Designing a minibinder for a DinB family protein

Our starting design is a 68-residue minibinder that sets two loops and the strands beside them against a DinB family protein from Bacteroidota.

Target: MRQAEKSEYPQHKYFSRYIEYSDSQDVIEMLIKQKEEVLFLMKNLSVEQQKYRYAEGKWSIQELLGHITDTERIFSYRSVCIARGEKNPLPGFDENEYMEAANFESQPFEDLLEQYRLVRESSIALYRSMTEDVASRMGNANGFAVSARAYAWAIAGHEAHHLSIIRERYLG

Starting design: MEYEIIAVENLNKEYGPVYTVRDDDGKEYEVLDMEQELFVYDSDTGEEILEEDDPELVERIAEVVENN

Predicted structure:
């Protein structure tokens, strides 16, 4: 699945930063490769690393894993709705409210990692099923015009962003 | 160098605020608060200013935004 065109998403840096994060030619290959990178990185964390916060008020690596997974569910849900021709506005979410409600620290780390793996495999299967025409369909996500394809790139870029921060600030 | 927040834009509850910051020379920066991190952009070029390239600028802008 090729990169989204500029017309397929808002040009605001919040969207473009994630969607344009990589110069990859195929987001499905990127999603597969990043899944393997995340699984390898997370399986090798000590319990101390899983719970580590690099500063007061920052999320732990365990909470980041849960957040990445939640965001992928929501972004892929938006892709599905758009691909099915949904024209009604899709709701937004507040990541801080969701973090507080989720209580990821109370869940076994291995269970969170398994959820991540399953959600990623579901996303890959979804995007593989899309023709060019379907991937290019536009919908109303959180008040913005966005394509089903743009959310695939947003999933990959959002995760790559958090992996970069984990490597630099948590593990560096 | 001193830095001042001159505007704040809130897109919606899903995205954090976007700050416009101005320095003593009148140069402007766009600052994104994205999921636990701050990102600083040169408003004229649109390019990101990395901490490794200008650590004093990034640190001072981060302090102003975080103490707001």
């Amino acid at each position: 699945m090729r990169q989204a065109e500029k017309s397929e998403y808002p040009q605001h840096k919040y969207f473009s930063r994630y969607i344009e994060y990589s110069d990859s030619q195929d987001v499905i290959e990127m999603l597969i490769k990043q899944k393997e990178e995340v699984l390898f990185l997370m399986k090798n964390l000590s319990v101390e690393q899983q719970k580590y916060r690099y500063a007061e008020g920052k999320w732990s690596i365990q909470e980041l894993l849960g957040h990445i997974t939640d965001t992928e569910r929501i972004f892929s849900y938006r892709s599905v709705c758009i691909a099915r021709g949904e024209k009604n506005p899709l709701p937004g979410f507040d990541e801080n409210e969701y973090m507080e409600a989720a209580n990821f620290e109370s869940q076994p780390f291995e269970d969170l990692l398994e959820q991540y793996r399953l959600v990623r495999e579901s996303s890959i299967a979804l995007y593989r099923s899309m023709t060019e025409d379907v991937a290019s369909r536009m919908g109303n996500a959180n008040g913005f015009a966005v394509s089903a394809r743009a959310y695939a790139w947003a999933i990959a870029g959002h995760e790559a962003h958090h992996l970069s921060i984990i490597r630099e600030r948590y593990l560096g | 160098m001193e830095y001042e927040i001159i505007a704040v834009e809130n897109l919606n509850k899903e995205y954090g605020p976007v700050y416009t910051v101005r320095d003593d020379d009148g140069k402007e920066y766009e600052v994104l608060d994205m999921e636990q991190e701050l990102f600083v952009y040169d408003s004229d070029t649109g390019e990101e200013i990395l901490e490794e390239d200008d650590p004093e600028l990034v640190e001072r802008i981060a302090e102003v935004v975080e103490n707001n």

One binder loop, around E14, reaches the target's R78, F93 and N142. The strands cross the target helix carrying K13, Y14 and R17, and the loop holding binder E35 and Q36 meets the target's histidines and W59. Every structure here is computed, and every verdict on binding comes from those structures, not from measurement.

1. It seems that the Y15M/E30V/E35S mutant binds more strongly than the start, in prediction. Binder M15 gains the target's H12 and F144, while V30 gives up a salt bridge to target K13. Binder E35 sat among histidines but close to the target's like-charged E95, to which serine now hydrogen-bonds. Relieving that repulsion may help, though the edits cannot be separated. This becomes our working design.

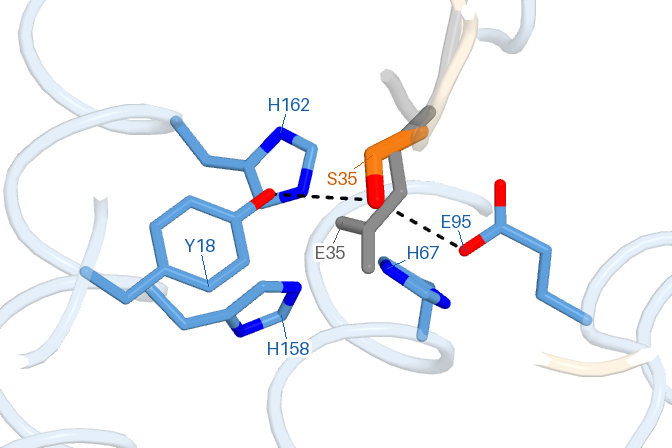
E35S beside target H67, E95, H158 and H162, with the old side chain gray, the new one orange and target residues blue. Only one of the repeated predictions is pictured each time, with dashes for its possible hydrogen bonds; the discussion ignores those that don't recur across predictions.

2. Per the model, N12I probably lowers affinity. The binder's loop asparagine hydrogen-bonds to target N142. Isoleucine rests against N142 and F144 but cannot make that bond, which apparently matters more. We keep N12.

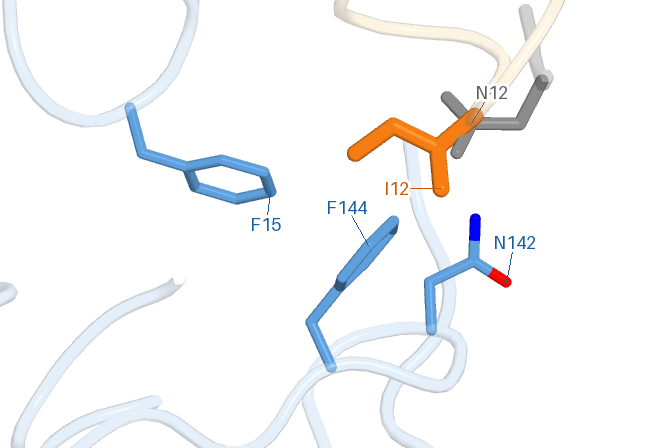
N12I with target F15, N142 and F144.

3. In the event of E37R, predicted affinity will probably increase. This binder strand position trades a hydrogen bond to target Y54 for a salt bridge to E168, still leaning on I165. The backbone of binder M34 and S35 also gains hydrogen bonds to target H161. A long, positive side chain seems to suit this helix, and R37 joins the working design.

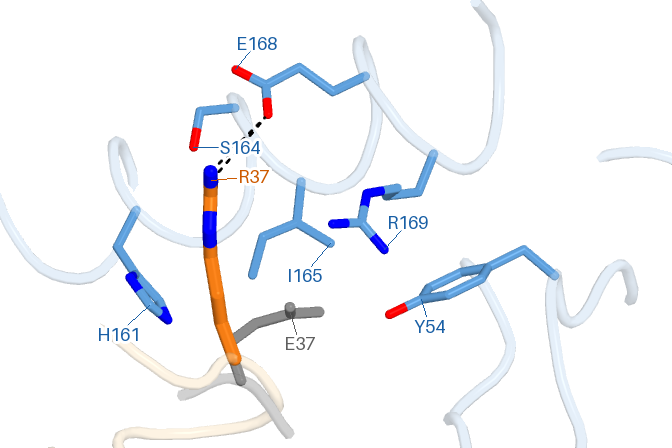
E37R with target Y54, I165, E168 and R169.

4. With N12L/L32N/M34F, the binder may well bind far less avidly, according to the prediction. Binder N12 bonded to target N142, L32 covered target K13 and Y14, and M34 lay against Y14, R17 and Y18. The mutant cannot be placed reliably, so we cannot single out a cause. We discard it.

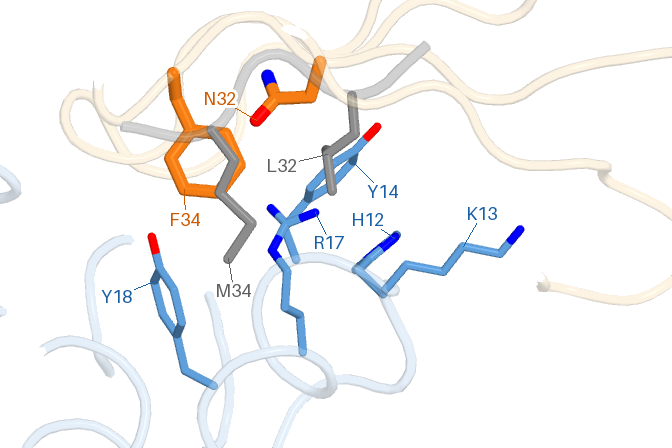
M34F and L32N with target K13, Y14, R17 and Y18.

5. So, Q36L versus the working design: the mutant is predicted to bind much more weakly. The binder's loop glutamine hydrogen-bonds to the backbone of target W59 and nestles against W59 and H162. Leucine only grazes them, and binder S35 loses its bond to target H67. The amide probably anchors this loop, so Q36 stays.

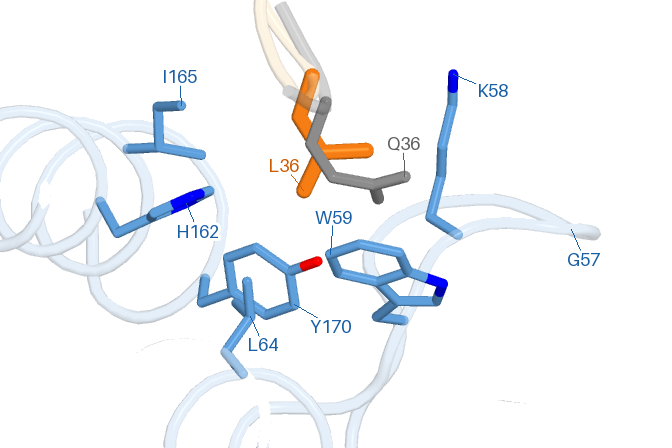
Q36L with target K58, W59, L64 and H162.

6. With E48L, computed affinity falls. The binder's loop glutamate forms a salt bridge with target R17, whereas leucine hardly reaches it. No other contact shifts, which points to the charge pair itself. We retain E48.

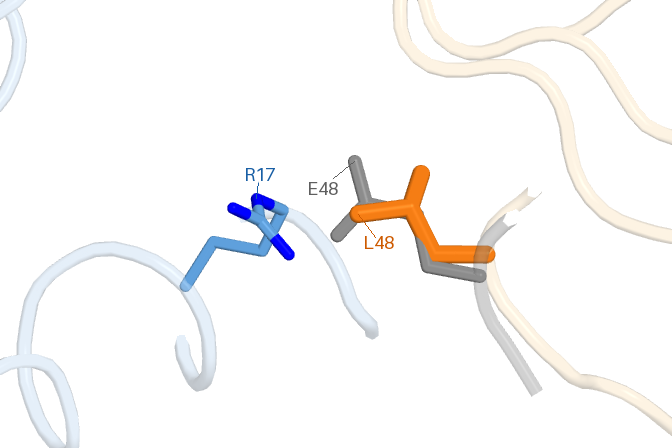
E48L with target R17.

7. It seems that the E14R/G46R mutant binds far less strongly in the model, and we drop it. Binder E14 paired with target R78, and G46 sat near target K13. Each edit brings a positive charge toward another, so repulsion is plausible, but there is no trustworthy pose to confirm it.

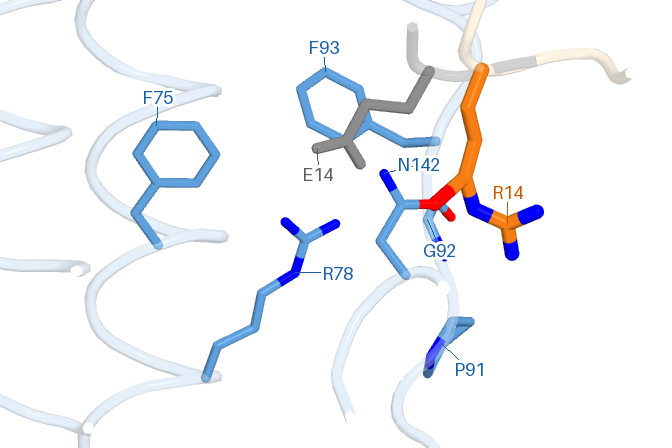
E14R with target R78, G92, F93 and N142.

8. Per the model, E14D/M15Y probably lowers affinity. The shorter binder D14 still pairs with target R78 but no longer fits against G92, F93 and N142. Binder Y15 keeps target Y14 and F15 while losing H12 and F144. Either loss could matter, and neither edit is kept.

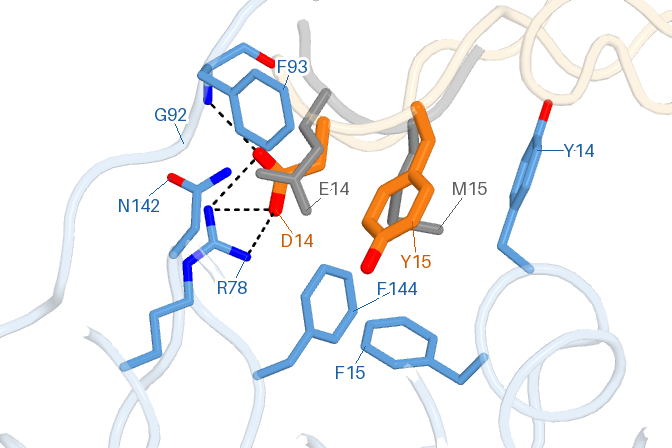
E14D and M15Y with target Y14, F15, R78, F93 and F144.

9. In the event of L11Y/M15H/F39L, modelled affinity will probably decrease. Binder Y11 gains a footing on target H12, Y14 and F144, but binder H15 lets go of H12 and F144. Binder L39 loses target H161, and binder Y41 its hydrogen bond to R17. The gains apparently do not cover the losses, so the working design stands.

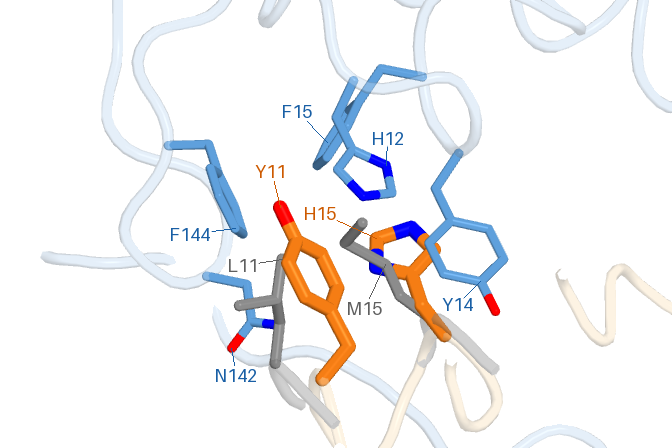
M15H and L11Y with target H12, Y14, F15 and F144.

10. With K13R/E14D/E48I, the binder may well bind much less avidly, as computed. Binder R13 finds a salt bridge to target E97, but D14 slips off target G92 and N142, and I48 forfeits the bridge to R17. That last loss echoes mutant 6, though it need not explain the whole drop. We carry none forward.

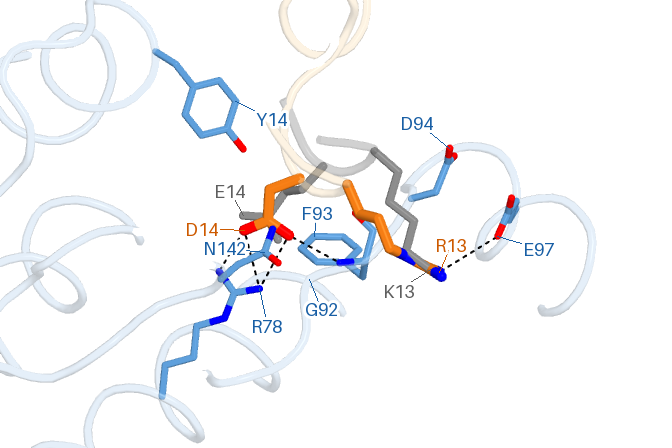
E14D and K13R with target R78, F93, D94 and E97.

11. So, E14L/E51P versus the working design: the mutant is expected to bind far more weakly. The edits remove the binder loop acids that paired with target R78 and R169, respectively, and proline also restricts the backbone. No dependable complex emerges, so these explanations remain guesses. Both glutamates stay.

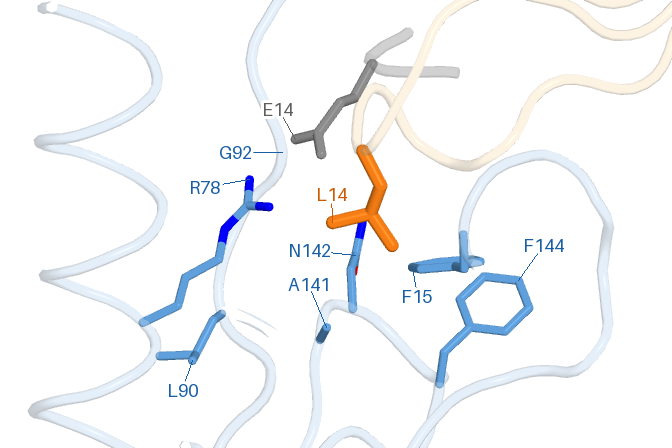
E14L with target R78, G92, N142 and F144.

12. With M15K/Y41S/E66Q, predicted affinity falls sharply. Binder M15 sat among target aromatic rings, where a charge may be unwelcome. Binder Y41 touched target K13 and bonded to R17, while helical E66 merely brushed K58. The mutant's placement is uncertain, leaving the cause open, and we set it aside.

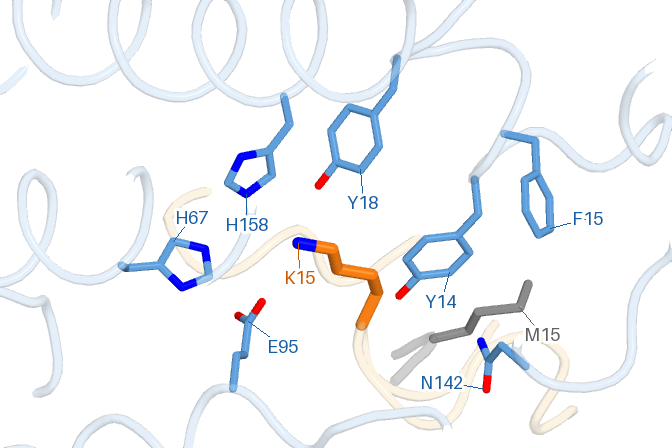
M15K, laid onto the earlier design's pose, with target Y14, F15 and Y18.

13. It seems that the R37Y/Y41K mutant binds far less strongly, by prediction. Binder Y37 lies along target H161, I165 and R169 but has no salt bridge to E168. Binder K41 holds nothing steadily, perhaps repelled by target K13 and R17, which the tyrosine contacted. We keep neither edit.

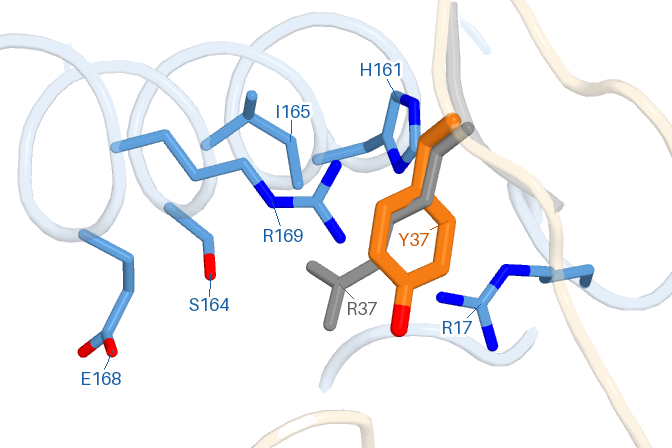
R37Y with target H161, I165, E168 and R169.

14. Per the model, R37Q probably lowers affinity. The binder's glutamine touches target I165 and hydrogen-bonds to Y54, much as the original glutamate did. The bridge to E168 disappears, along with the binder's backbone bonds to H161. This supports a role for the positive charge, and R37 remains.

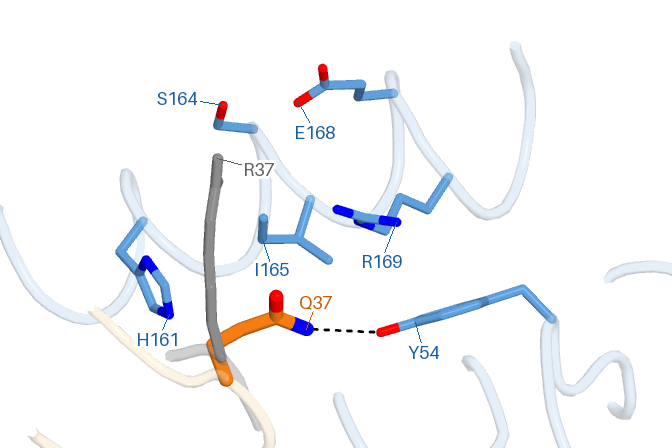
R37Q with target Y54, H161, I165 and E168.

15. In the event of E14V/M34F, computed affinity will probably decrease steeply. Valine cannot replace the binder's salt bridge to target R78, and a rigid ring may fit less well than M34 among target Y14, R17 and Y18. Without a credible pose, we cannot tell which matters. We leave both behind.

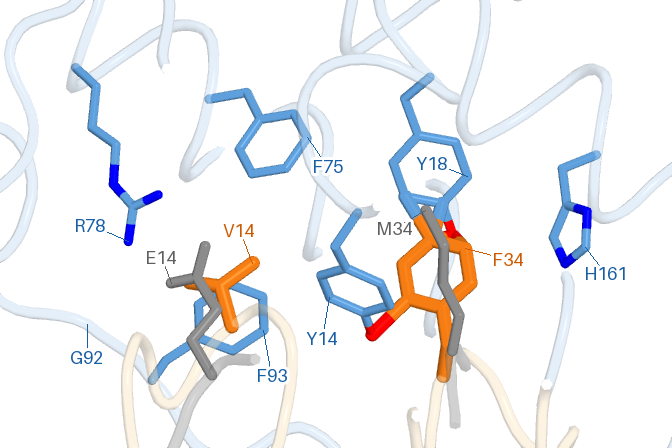
E14V and M34F with target Y14, Y18, R78 and F93.

16. With L32Y, the binder may well bind more avidly, the model suggests. On the binder's strand, leucine touched target K13 and Y14; tyrosine lies against H12 and K13. Binder M34 now reaches target K13 too. The broad ring plausibly makes a better surface for the histidine and the lysine's long chain. Y32 enters the working design.

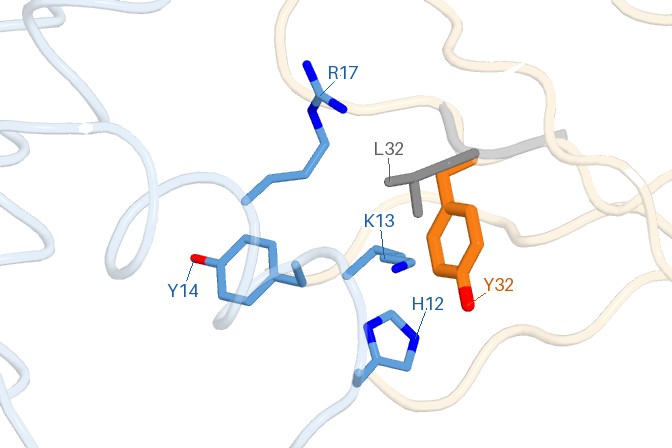
L32Y with target H12, K13 and Y14.

17. So, M15Y/Y32L versus the working design: the mutant is predicted to bind much more weakly. Both binder positions return to their starting residues, and both lose target H12. Binder M34 also releases target K13. Undoing mutant 16 presumably explains part of the drop, with M15Y possibly adding to it. M15 and Y32 stay.

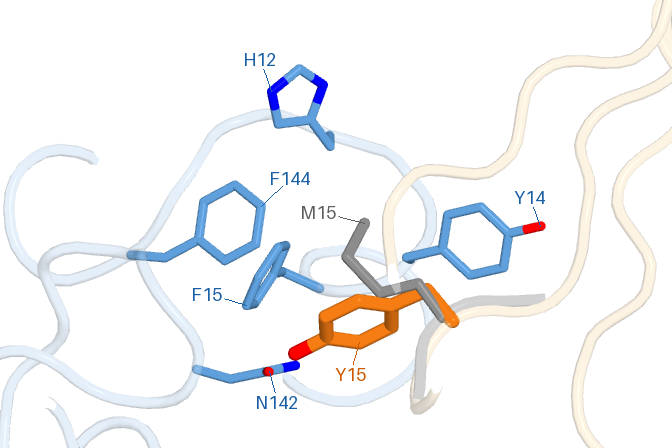
M15Y with target H12, Y14, F15 and F144.

18. With F39V/G46D, modelled affinity rises. Binder D46 makes a salt bridge to target K13, which glycine only skimmed. Binder V39 keeps target R17 but loses H161, and binder Y41 loses its bond to R17. The new charge pair is the likelier benefit, though neither edit is tested alone. Both join the working design.

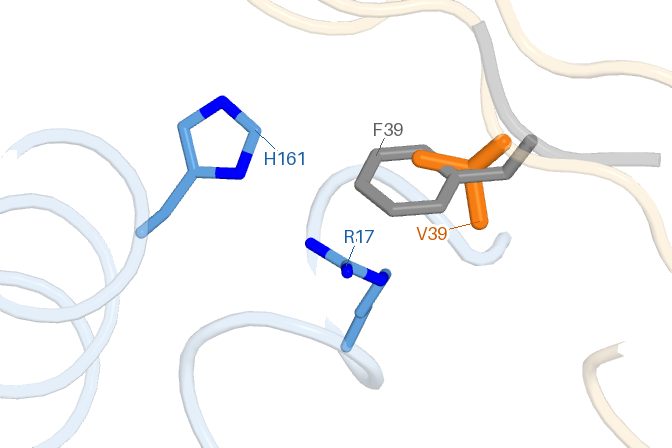
F39V with target R17 and H161.

19. It seems that the E14D mutant binds less strongly in the model. The binder's aspartate keeps the bridge to target R78, but loses the snug fit against G92, F93 and N142 and the backbone-to-backbone bond with F93. Charge alone is apparently not enough; glutamate's extra carbon seems to let the loop seat fully. We keep E14.

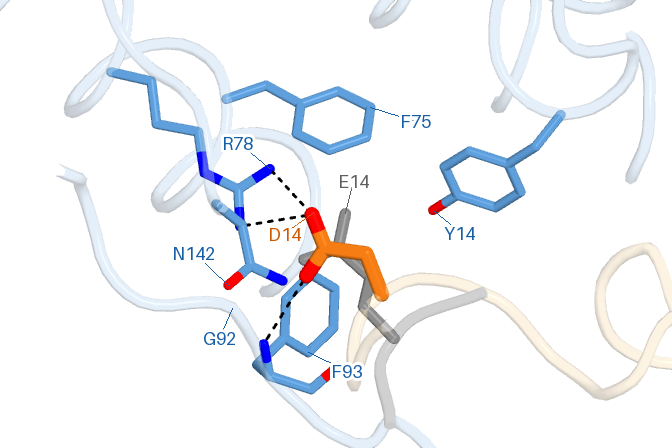
E14D with target Y14, R78, G92, F93 and N142.

The best design overall is mutant 18, carrying Y15M/E30V/L32Y/E35S/E37R/F39V/G46D. It has a confidently modelled interface and is predicted to bind far more strongly than the start.

Final design: MEYEIIAVENLNKEMGPVYTVRDDDGKEYVVYDMSQRLVVYDSDTDEEILEEDDPELVERIAEVVENN

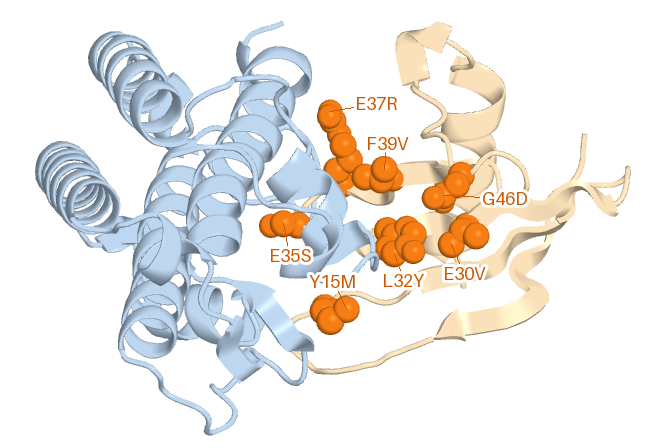
The whole final complex, with the target pale blue, the binder pale orange and side chains that differ from the start as orange spheres.

What does this target want? In the binder's first contact loop, the predictions favor a full-length glutamate at 14, facing target R78 and F93, and asparagine at 12, bonding to N142. They favor an aromatic ring at binder 32 against target H12 and K13, glutamine at 36 for the W59 backbone, arginine at 37 for E168, and an acid at 48 for R17.

With less certainty, since these positions change only alongside others, they favor flexible methionines at binder 15 and 34 among the target's aromatic rings, a small neutral polar residue at 35 near target E95, and tyrosine at 41 and an acid at 46 beside target K13.

They argue against shortening binder E14, neutralizing R37, or replacing the polar side chains at 12, 36 and 48 with hydrophobic ones, and more tentatively against putting positive charges opposite the target's K13, R17 and R78.